Researcher: The target is a filamentous hemagglutinin N-terminal domain-containing protein from Pseudomonas.

Target sequence: GSGLSHNKFSDYNVGQQGVILNNATGRTQETQLGGIILGNPNLGGRAANVILNEVNGGSPSQLKGYTEVAGQSAHVIVANPYGVSCNGCGFINTPKATLTTGKPVVRV

Starting nanobody, numbered sequentially along the chain: QLQLVESGGGLVQAGGSLRLSCTASGSAYEMGWFRQGPGKEREFVAVINVDGGTAYYVDSVKGRFTISRDNAKNTLYLQMNSLKSEDTAVYYCAASESEGMAYNYWGKGTRVTVSS

Structure prediction before any mutation:
């Protein structure tokens, strides 16, 4: 694969419980935030290096808790042209997190 | 926006059984149950995949609890047998809309009390 997981949302927010981005290729995966999850079958056995969360619904994103990458560590991008705020946010198992109002361009 | 509503909680004697339900306002991908006991952090209980064919449980409930789902009704179930006092908790339903994100929607919870 391309090493990119591209997720598209109308709204993207992270509450105090956190969220888990599923980058796990096994049948199960242990996580800090949610215990055990099932692996992501759409990875085809190859985890992403970049997880892009593109938000297009016209509301800002409010990040008030942790975002965890389950499985292989990956760069997390939250892209929302209407804004992204971090108030008590954090990231688990990511070498880099990017919060941006820029529109992503993905070359195929 | 997916909404989740739990029901079926209540008071039950140790050794008894209880069935929890969680109705979703729309289709969900992965669904699961969590619980939070008095003075404890929320913990994972069980998860089931989108078609209901694969389930996984925390070790402390294996053999006693069964997770299932009815996709025609957008409903998740947890059959709890051989209940113990340590199963006392608020039980939360959680779901995702897609395979790329786990547990991005949560219910308000339903209370289960197991008396000795």
């Amino acid at each position: 694969g391309s090493g990119l997981s591209h997720n598209k949302f109308s709204d993207y927010n992270v509450g105090q419980q956190g969220v888990i981005l599923n980058n796990a290729t096994g049948r199960t995966q242990e996580t800090q935030l949610g215990g055990i999850i099932l692996g992501n079958p759409n990875l085809g056995g190859r985890a992403a290096n970049v997880i892009l969360n593109e938000v297009n619904g016209g509301s800002p994103s409010q990040l008030k808790g942790y975002t965890e990458v389950a499985g292989q560590s990956a760069h997390v991008i939250v892209a929302n042209p209407y804004g992204v705020s971090c108030n008590g946010c954090g990231f688990i198992n990511t070498p880099k997190a990017t919060l941006t109002t820029g529109k992503p361009v993905v070359r195929v | 926006q997916l909404q989740l509503v739990e029901s079926g909680g209540g008071l039950v004697q140790a050794g008894g059984s209880l069935r929890l339900s969680c109705t979703a306002s729309g289709s969900a991908y992965e669904m699961g149950w969590f619980r939070q006991g008095p003075g404890k952090e929320r913990e994972f209980v069980a998860v089931i995949n989108v078609d209901g064919g694969t389930a996984y449980y925390v070790d402390s409930v294996k053999g006693r609890f069964t997770i299932s789902r009815d996709n025609a009704k957008n409903t998740l179930y947890l059959q709890m047998n051989s209940l113990k006092s340590e199963d006392t908790a608020v039980y939360y339903c959680a779901a995702s809309e897609s395979e790329g994100m786990a547990y991005n929607y949560w219910g308000k919870g339903t209370r289960v009390t197991v008396s000795s």

Modeller: Every structure and every effect on binding here comes from computational prediction, not measurement.

Researcher: The first step is M101V+Y103L. The binder's M101 rests against target F9, Y12 and L21, while its Y103 touches target I37 and hydrogen-bonds to the I36 backbone. Does the pair hurt binding?

Modeller: Yes, it hurts predicted binding. No reliable bound arrangement emerges. Both side chains shrink, so lost packing is plausible, but neither swap can be singled out.

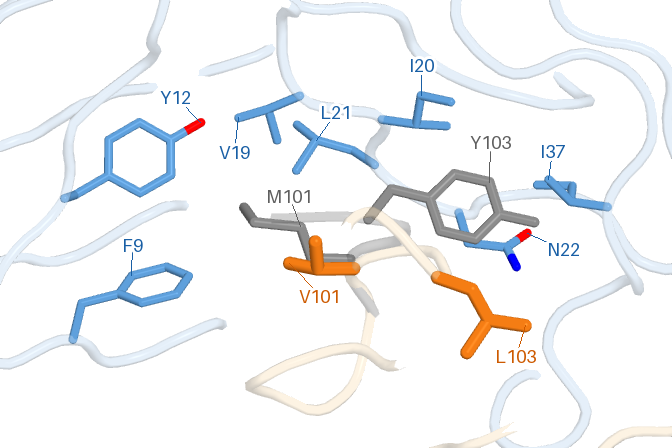
M101V+Y103L, with old side chains gray, new ones orange, and target residues including F9, Y12, L21 and I37 blue. Dashes in these pictures mark polar contacts in a single prediction; the description keeps to bonds found in a majority of the models.

Researcher: Binder I48 only grazes target L38. Will the target be bound less tightly after I48W?

Modeller: Yes, less tightly, by prediction. The binder's placement becomes uncertain. So marginal a contact doesn't explain that, though bulky tryptophan might disturb the nanobody's own packing.

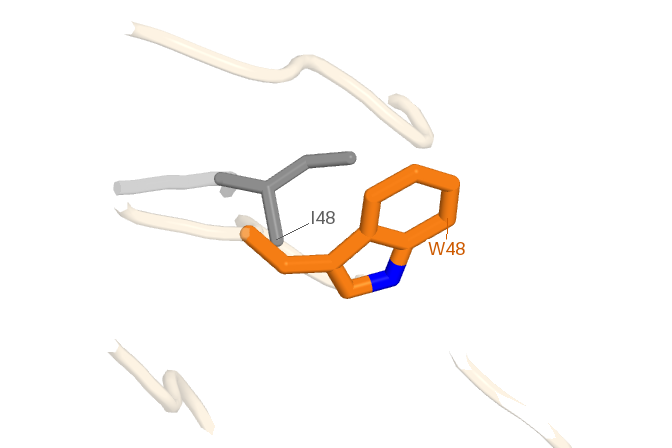
I48W, with no target residue near enough to be drawn.

Researcher: Binder E99 touches and hydrogen-bonds to target N40 and N42, and binder M101 covers the target's F9 patch. Would E99T+M101D be an upgrade?

Modeller: No, a predicted downgrade. The new contacts can't be assigned with confidence. Burying a charged aspartate among hydrophobic side chains is probably costly, though the threonine may contribute.

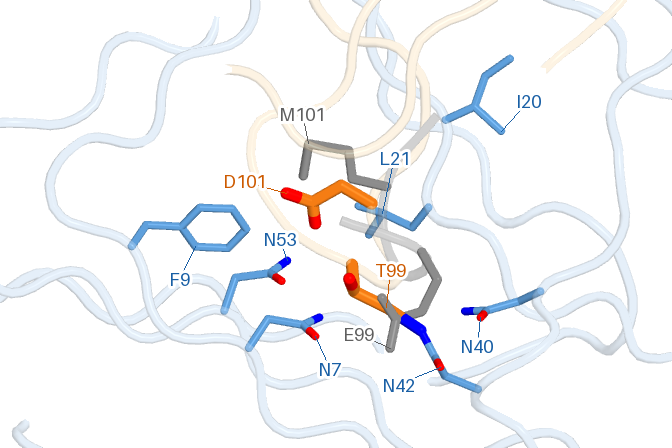
E99T+M101D near target F9, L21, N40 and N42.

Researcher: Would the nanobody bind better or worse after M101A alone, trimming the side chain that meets target F9, Y12 and L21?

Modeller: Worse, the prediction suggests. There is no dependable pose, but this isolates position 101: alanine is probably too small to cover that hydrophobic patch.

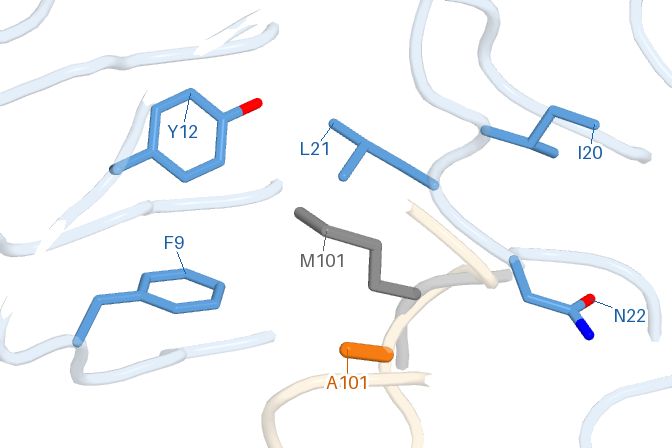
M101A beside target F9, Y12 and L21.

Researcher: Binder N49 brushes target L38, and binder Y56 lies against target T28 and I36. With N49Y+Y56L, would the complex be more or less stable?

Modeller: Less stable, as modelled. How the partners meet is left unresolved. Leucine may be a poor substitute for the flat ring at 56, or the new tyrosine may fit badly.

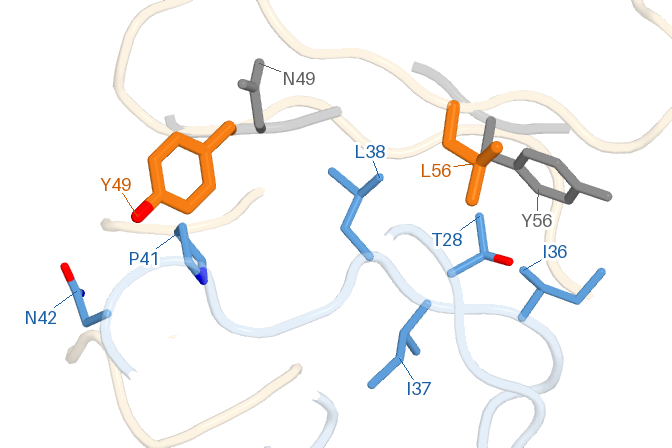
N49Y+Y56L near target T28, I36 and L38.

Researcher: E99R replaces the glutamate that hydrogen-bonds to target N40 and N42. Is that neutral for binding?

Modeller: Yes, it is predicted to be neutral. Arginine leans on target P41 and N42 without those bonds, and binder E30 loses its bond to the target's L38 backbone. The new packing may offset the losses.

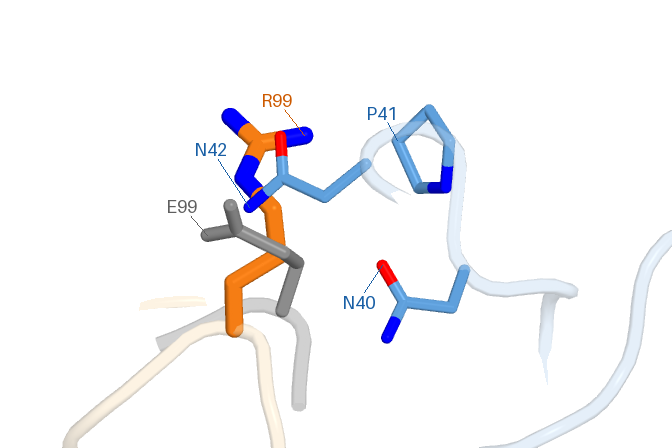
E99R with target N40, P41 and N42.

Researcher: Binder Y29 hardly reaches target P41, while binder V47 sits against target L38. Does Y29W+V47T hurt binding?

Modeller: No, predicted binding is essentially unchanged. The bound geometry is uncertain, however, so contacts can't explain the result, and it is weak evidence that these positions are tolerant.

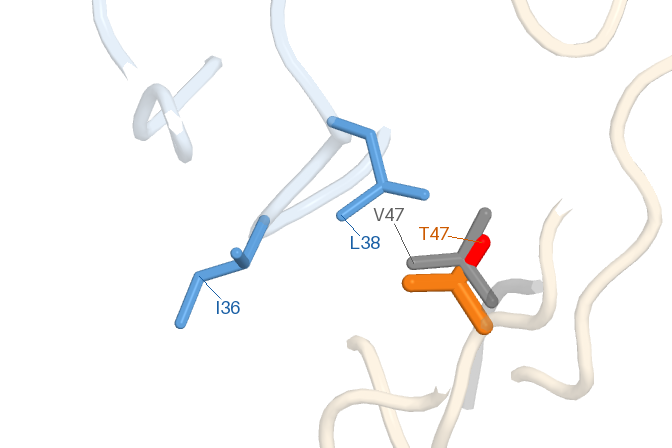
V47T beside target I36 and L38.

Researcher: N49F+Y56F changes the asparagine skimming target L38 and the tyrosine on target T28 and I36. Will the target be bound less tightly?

Modeller: No, about equally tightly in the prediction. Both phenylalanines meet target L38, the ring at 56 keeps its old partners, and binder E99 picks up target P41. The extra contact brings no evident gain, so the starting design remains the parent sequence.

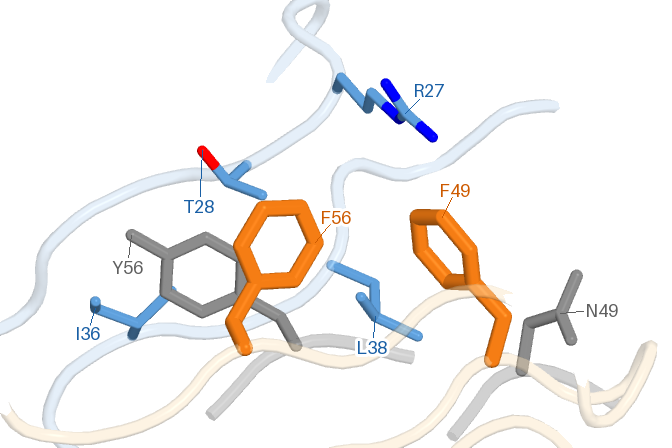
N49F+Y56F with target R27, T28, I36 and L38.

Researcher: Binder T54 touches target L38, and binder M101 still lies on target F9, Y12 and L21. Suppose someone swaps in T54D+M101I. Is that an upgrade?

Modeller: Yes, a large predicted upgrade, and it becomes the parent sequence. D54 forms a salt bridge with target R27, while I101 packs against target F9, V19 and L21. Isoleucine is hydrophobic like methionine but less flexible, which may suit this strand surface. This step alone can't divide the credit.

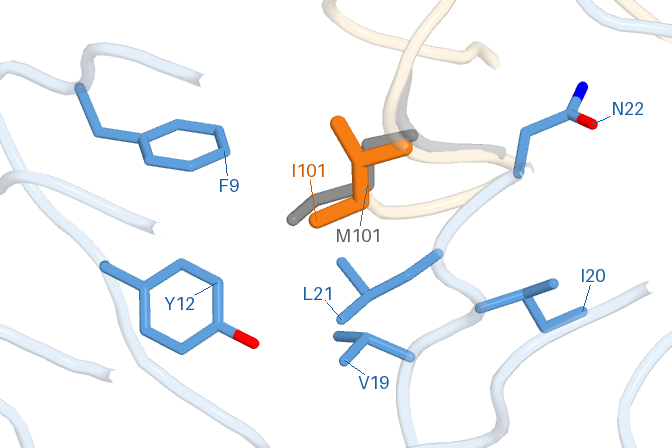
M101I among target F9, Y12, V19 and L21.

Researcher: Binder E99 contacts target N40 and N42, hydrogen-bonding to both. Would the nanobody bind better or worse after E99P?

Modeller: Better, by prediction, so proline joins the parent sequence. Its backbone bonds to target N22 and N40, and it packs against N40 and P41. Binder Y56 gains a hydrogen bond to target R27 and contact with L38, while binder E97 leaves target F9. Proline may hold the loop in a shape that fits.

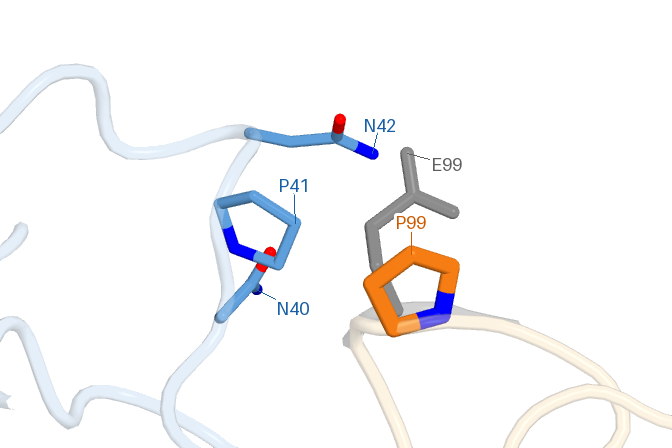
E99P beside target N40, P41 and N42.

Researcher: Binder Y29 now rests on target P41, and binder E97 has no lasting target contact. With Y29G+E97Q, would the complex be more or less stable?

Modeller: Far less stable, as computed. Neither new residue holds the target, and binder Y56 loses its contacts with target R27 and L38. Glycine removes a ring and may loosen its loop, though losing the charge at 97 could also matter.

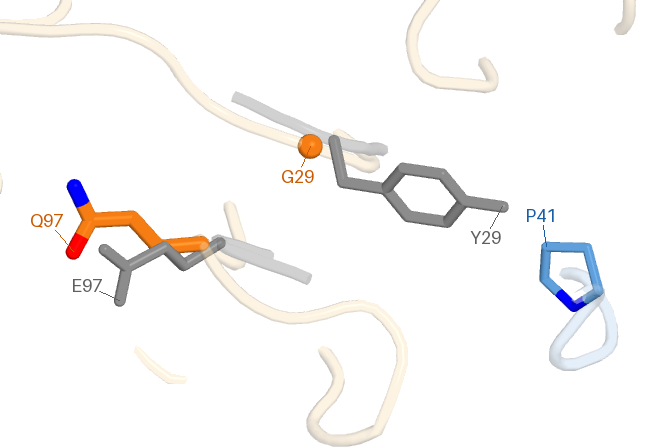
Y29G+E97Q with target P41.

Researcher: Binder G100 makes a backbone-to-backbone hydrogen bond with target N22. Is G100A a neutral change?

Modeller: Yes, neutral in the prediction, and it isn't carried forward. Alanine keeps the same bond, so there seems to be room for a methyl group but little to gain from it.

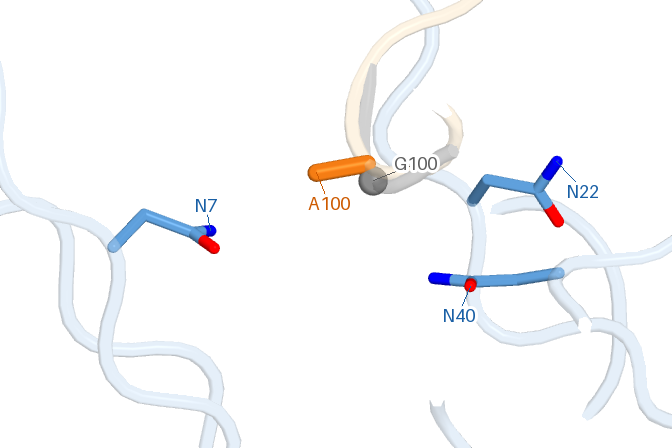
G100A near target N7, N22 and N40.

Researcher: Binder A102 pairs backbones with target I20 and touches I20 and I37. Binder Y103 meets target G34 and I37 and bonds to the I36 backbone. Does A102F+Y103V hurt binding?

Modeller: Yes, predicted binding suffers greatly. The binder shifts: its F102 lies against target N7 and L21, and its V103 takes over the pairing with target I20. Binder E30, Y56 and P99 lose hydrogen bonds to target L38, R27 and N22, respectively. Reversing the small-then-large pattern probably pushes the loop out of register.

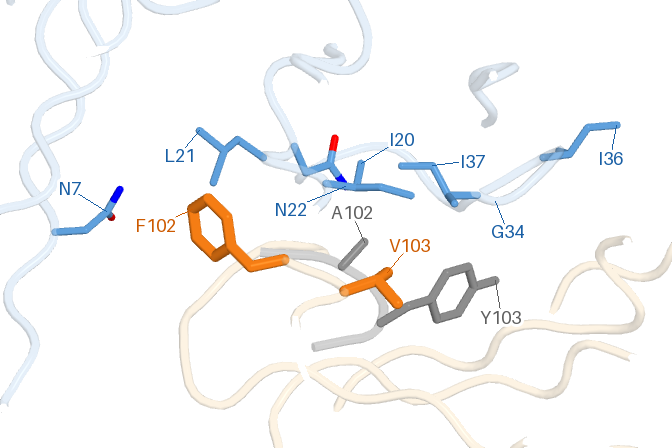
A102F+Y103V amid target N7, I20, L21, I36 and I37.

Researcher: Binder N49 now contacts target L38, and binder D54 has its salt bridge to target R27. Will the target be bound less tightly after N49P+D54F?

Modeller: Yes, less tightly, as modelled. P49 still touches target L38, but F54 only skims target R27. Phenylalanine may be unsuited to this polar spot, or proline may distort the binder's backbone.

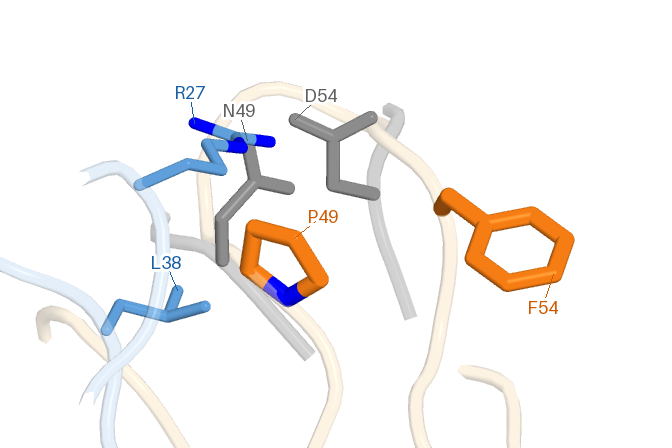
N49P+D54F with target R27 and L38.

Researcher: Binder P99 engages target N22, N40 and P41, and binder I101 covers target F9, V19 and L21. Would P99E+I101S be an upgrade?

Modeller: No, a large predicted downgrade. No trustworthy pose remains. The pair undoes the helpful proline and puts a small polar group at the hydrophobic patch, and both probably cost something.

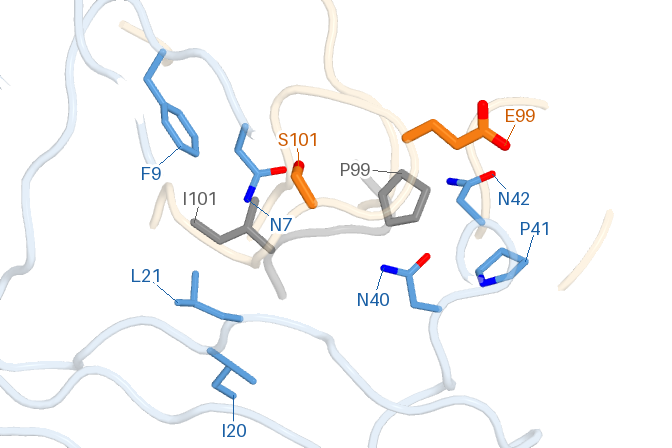
P99E+I101S near target F9, L21, N40 and P41.

Researcher: Would binding be better or worse after D54S, which removes the charge paired with target R27?

Modeller: Neither, it is expected to be similar, and the parent sequence keeps D54. Serine makes no persistent target contact, so the salt bridge looks dispensable. That hints that isoleucine supplies much of the gain from T54D+M101I, although removing threonine could matter too.

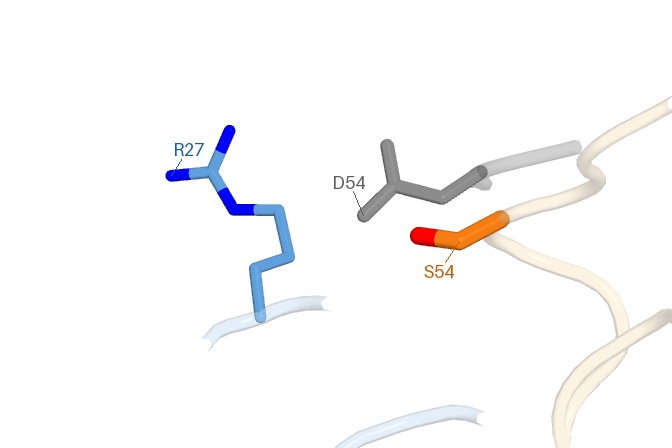
D54S beside target R27.

Researcher: Neither A55 nor N104 of the parent sequence has a consistent target contact. If A55T+N104Q goes in, is the complex more or less stable?

Modeller: More stable, by prediction, and both enter the parent sequence. The T55 backbone hydrogen-bonds to target R27, and Q104 lightly brushes target F9, D11 and V19. Binder V47 gains contact with target L38, while binder Y56 lets go of target R27 and L38, and binder P99 loses its bond to target N22. The interface may settle more favorably overall, but neither swap is isolated.

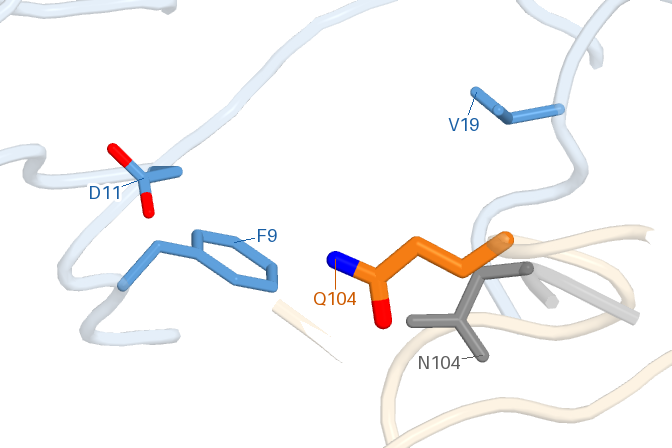
N104Q near target F9, D11 and V19.

Researcher: Binder D54 both touches and salt-bridges target R27, and binder G100 pairs with the target's N22 backbone. Is D54E+G100A neutral for binding?

Modeller: No, it is predicted to be detrimental. Those interactions all persist, and binder P99 regains its bond to target N22, so the contacts don't explain the loss. Since G100A alone is neutral in an earlier parent sequence, the longer glutamate or the combination may be responsible.

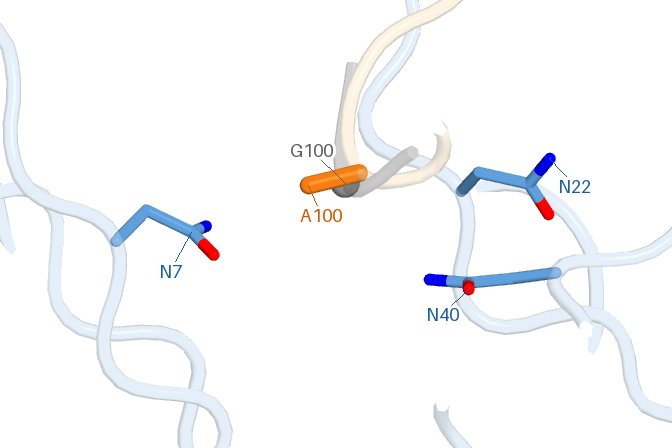
G100A with target N7, N22 and N40.

Researcher: Which design is best overall?

Modeller: The one carrying T54D+A55T+E99P+M101I+N104Q. It is predicted to bind far better than the start, with a confidently modelled interface.

Final sequence: QLQLVESGGGLVQAGGSLRLSCTASGSAYEMGWFRQGPGKEREFVAVINVDGGDTYYVDSVKGRFTISRDNAKNTLYLQMNSLKSEDTAVYYCAASESPGIAYQYWGKGTRVTVSS

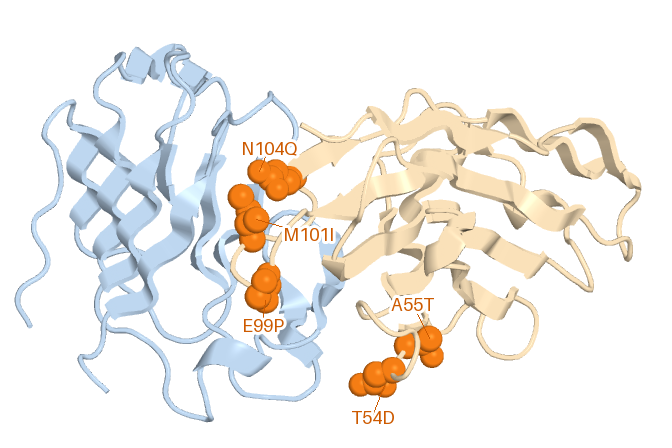
The whole final complex, with the target pale blue, the binder pale orange, and side chains that differ from the start as orange spheres.

Researcher: What does this target want from a binder?

Modeller: The predictions favor a loop, binder residues 99 to 103, lying along a target strand, with G100 and A102 pairing backbones with target N22 and I20. Proline is the best residue tried at 99, beside target N40. Position 101 favors a substantial hydrophobic side chain, with isoleucine covering target F9, Y12, V19 and L21. A small residue at 102 followed by tyrosine appears to keep the register, letting Y103 pack on target I20 and G35 through I37 and bond to the I36 backbone.

Around that loop, binder F34, F44, V47 and Y56 offer aromatic or aliphatic surfaces to target G35, I36, L38 and T28, and binder E30 bonds to the target's L38 backbone. Near target R27, the predictions favor a short polar residue at binder 54, aspartate or serine. Binder T55, whose backbone bonds to that arginine, is favored together with Q104.

The predictions argue against small or charged residues at 101 and tryptophan at 48. On the evidence of paired swaps only, they also disfavor moving the bulk from 103 to 102, giving up the rings at 29 or 56, and lengthening the side chain at 54.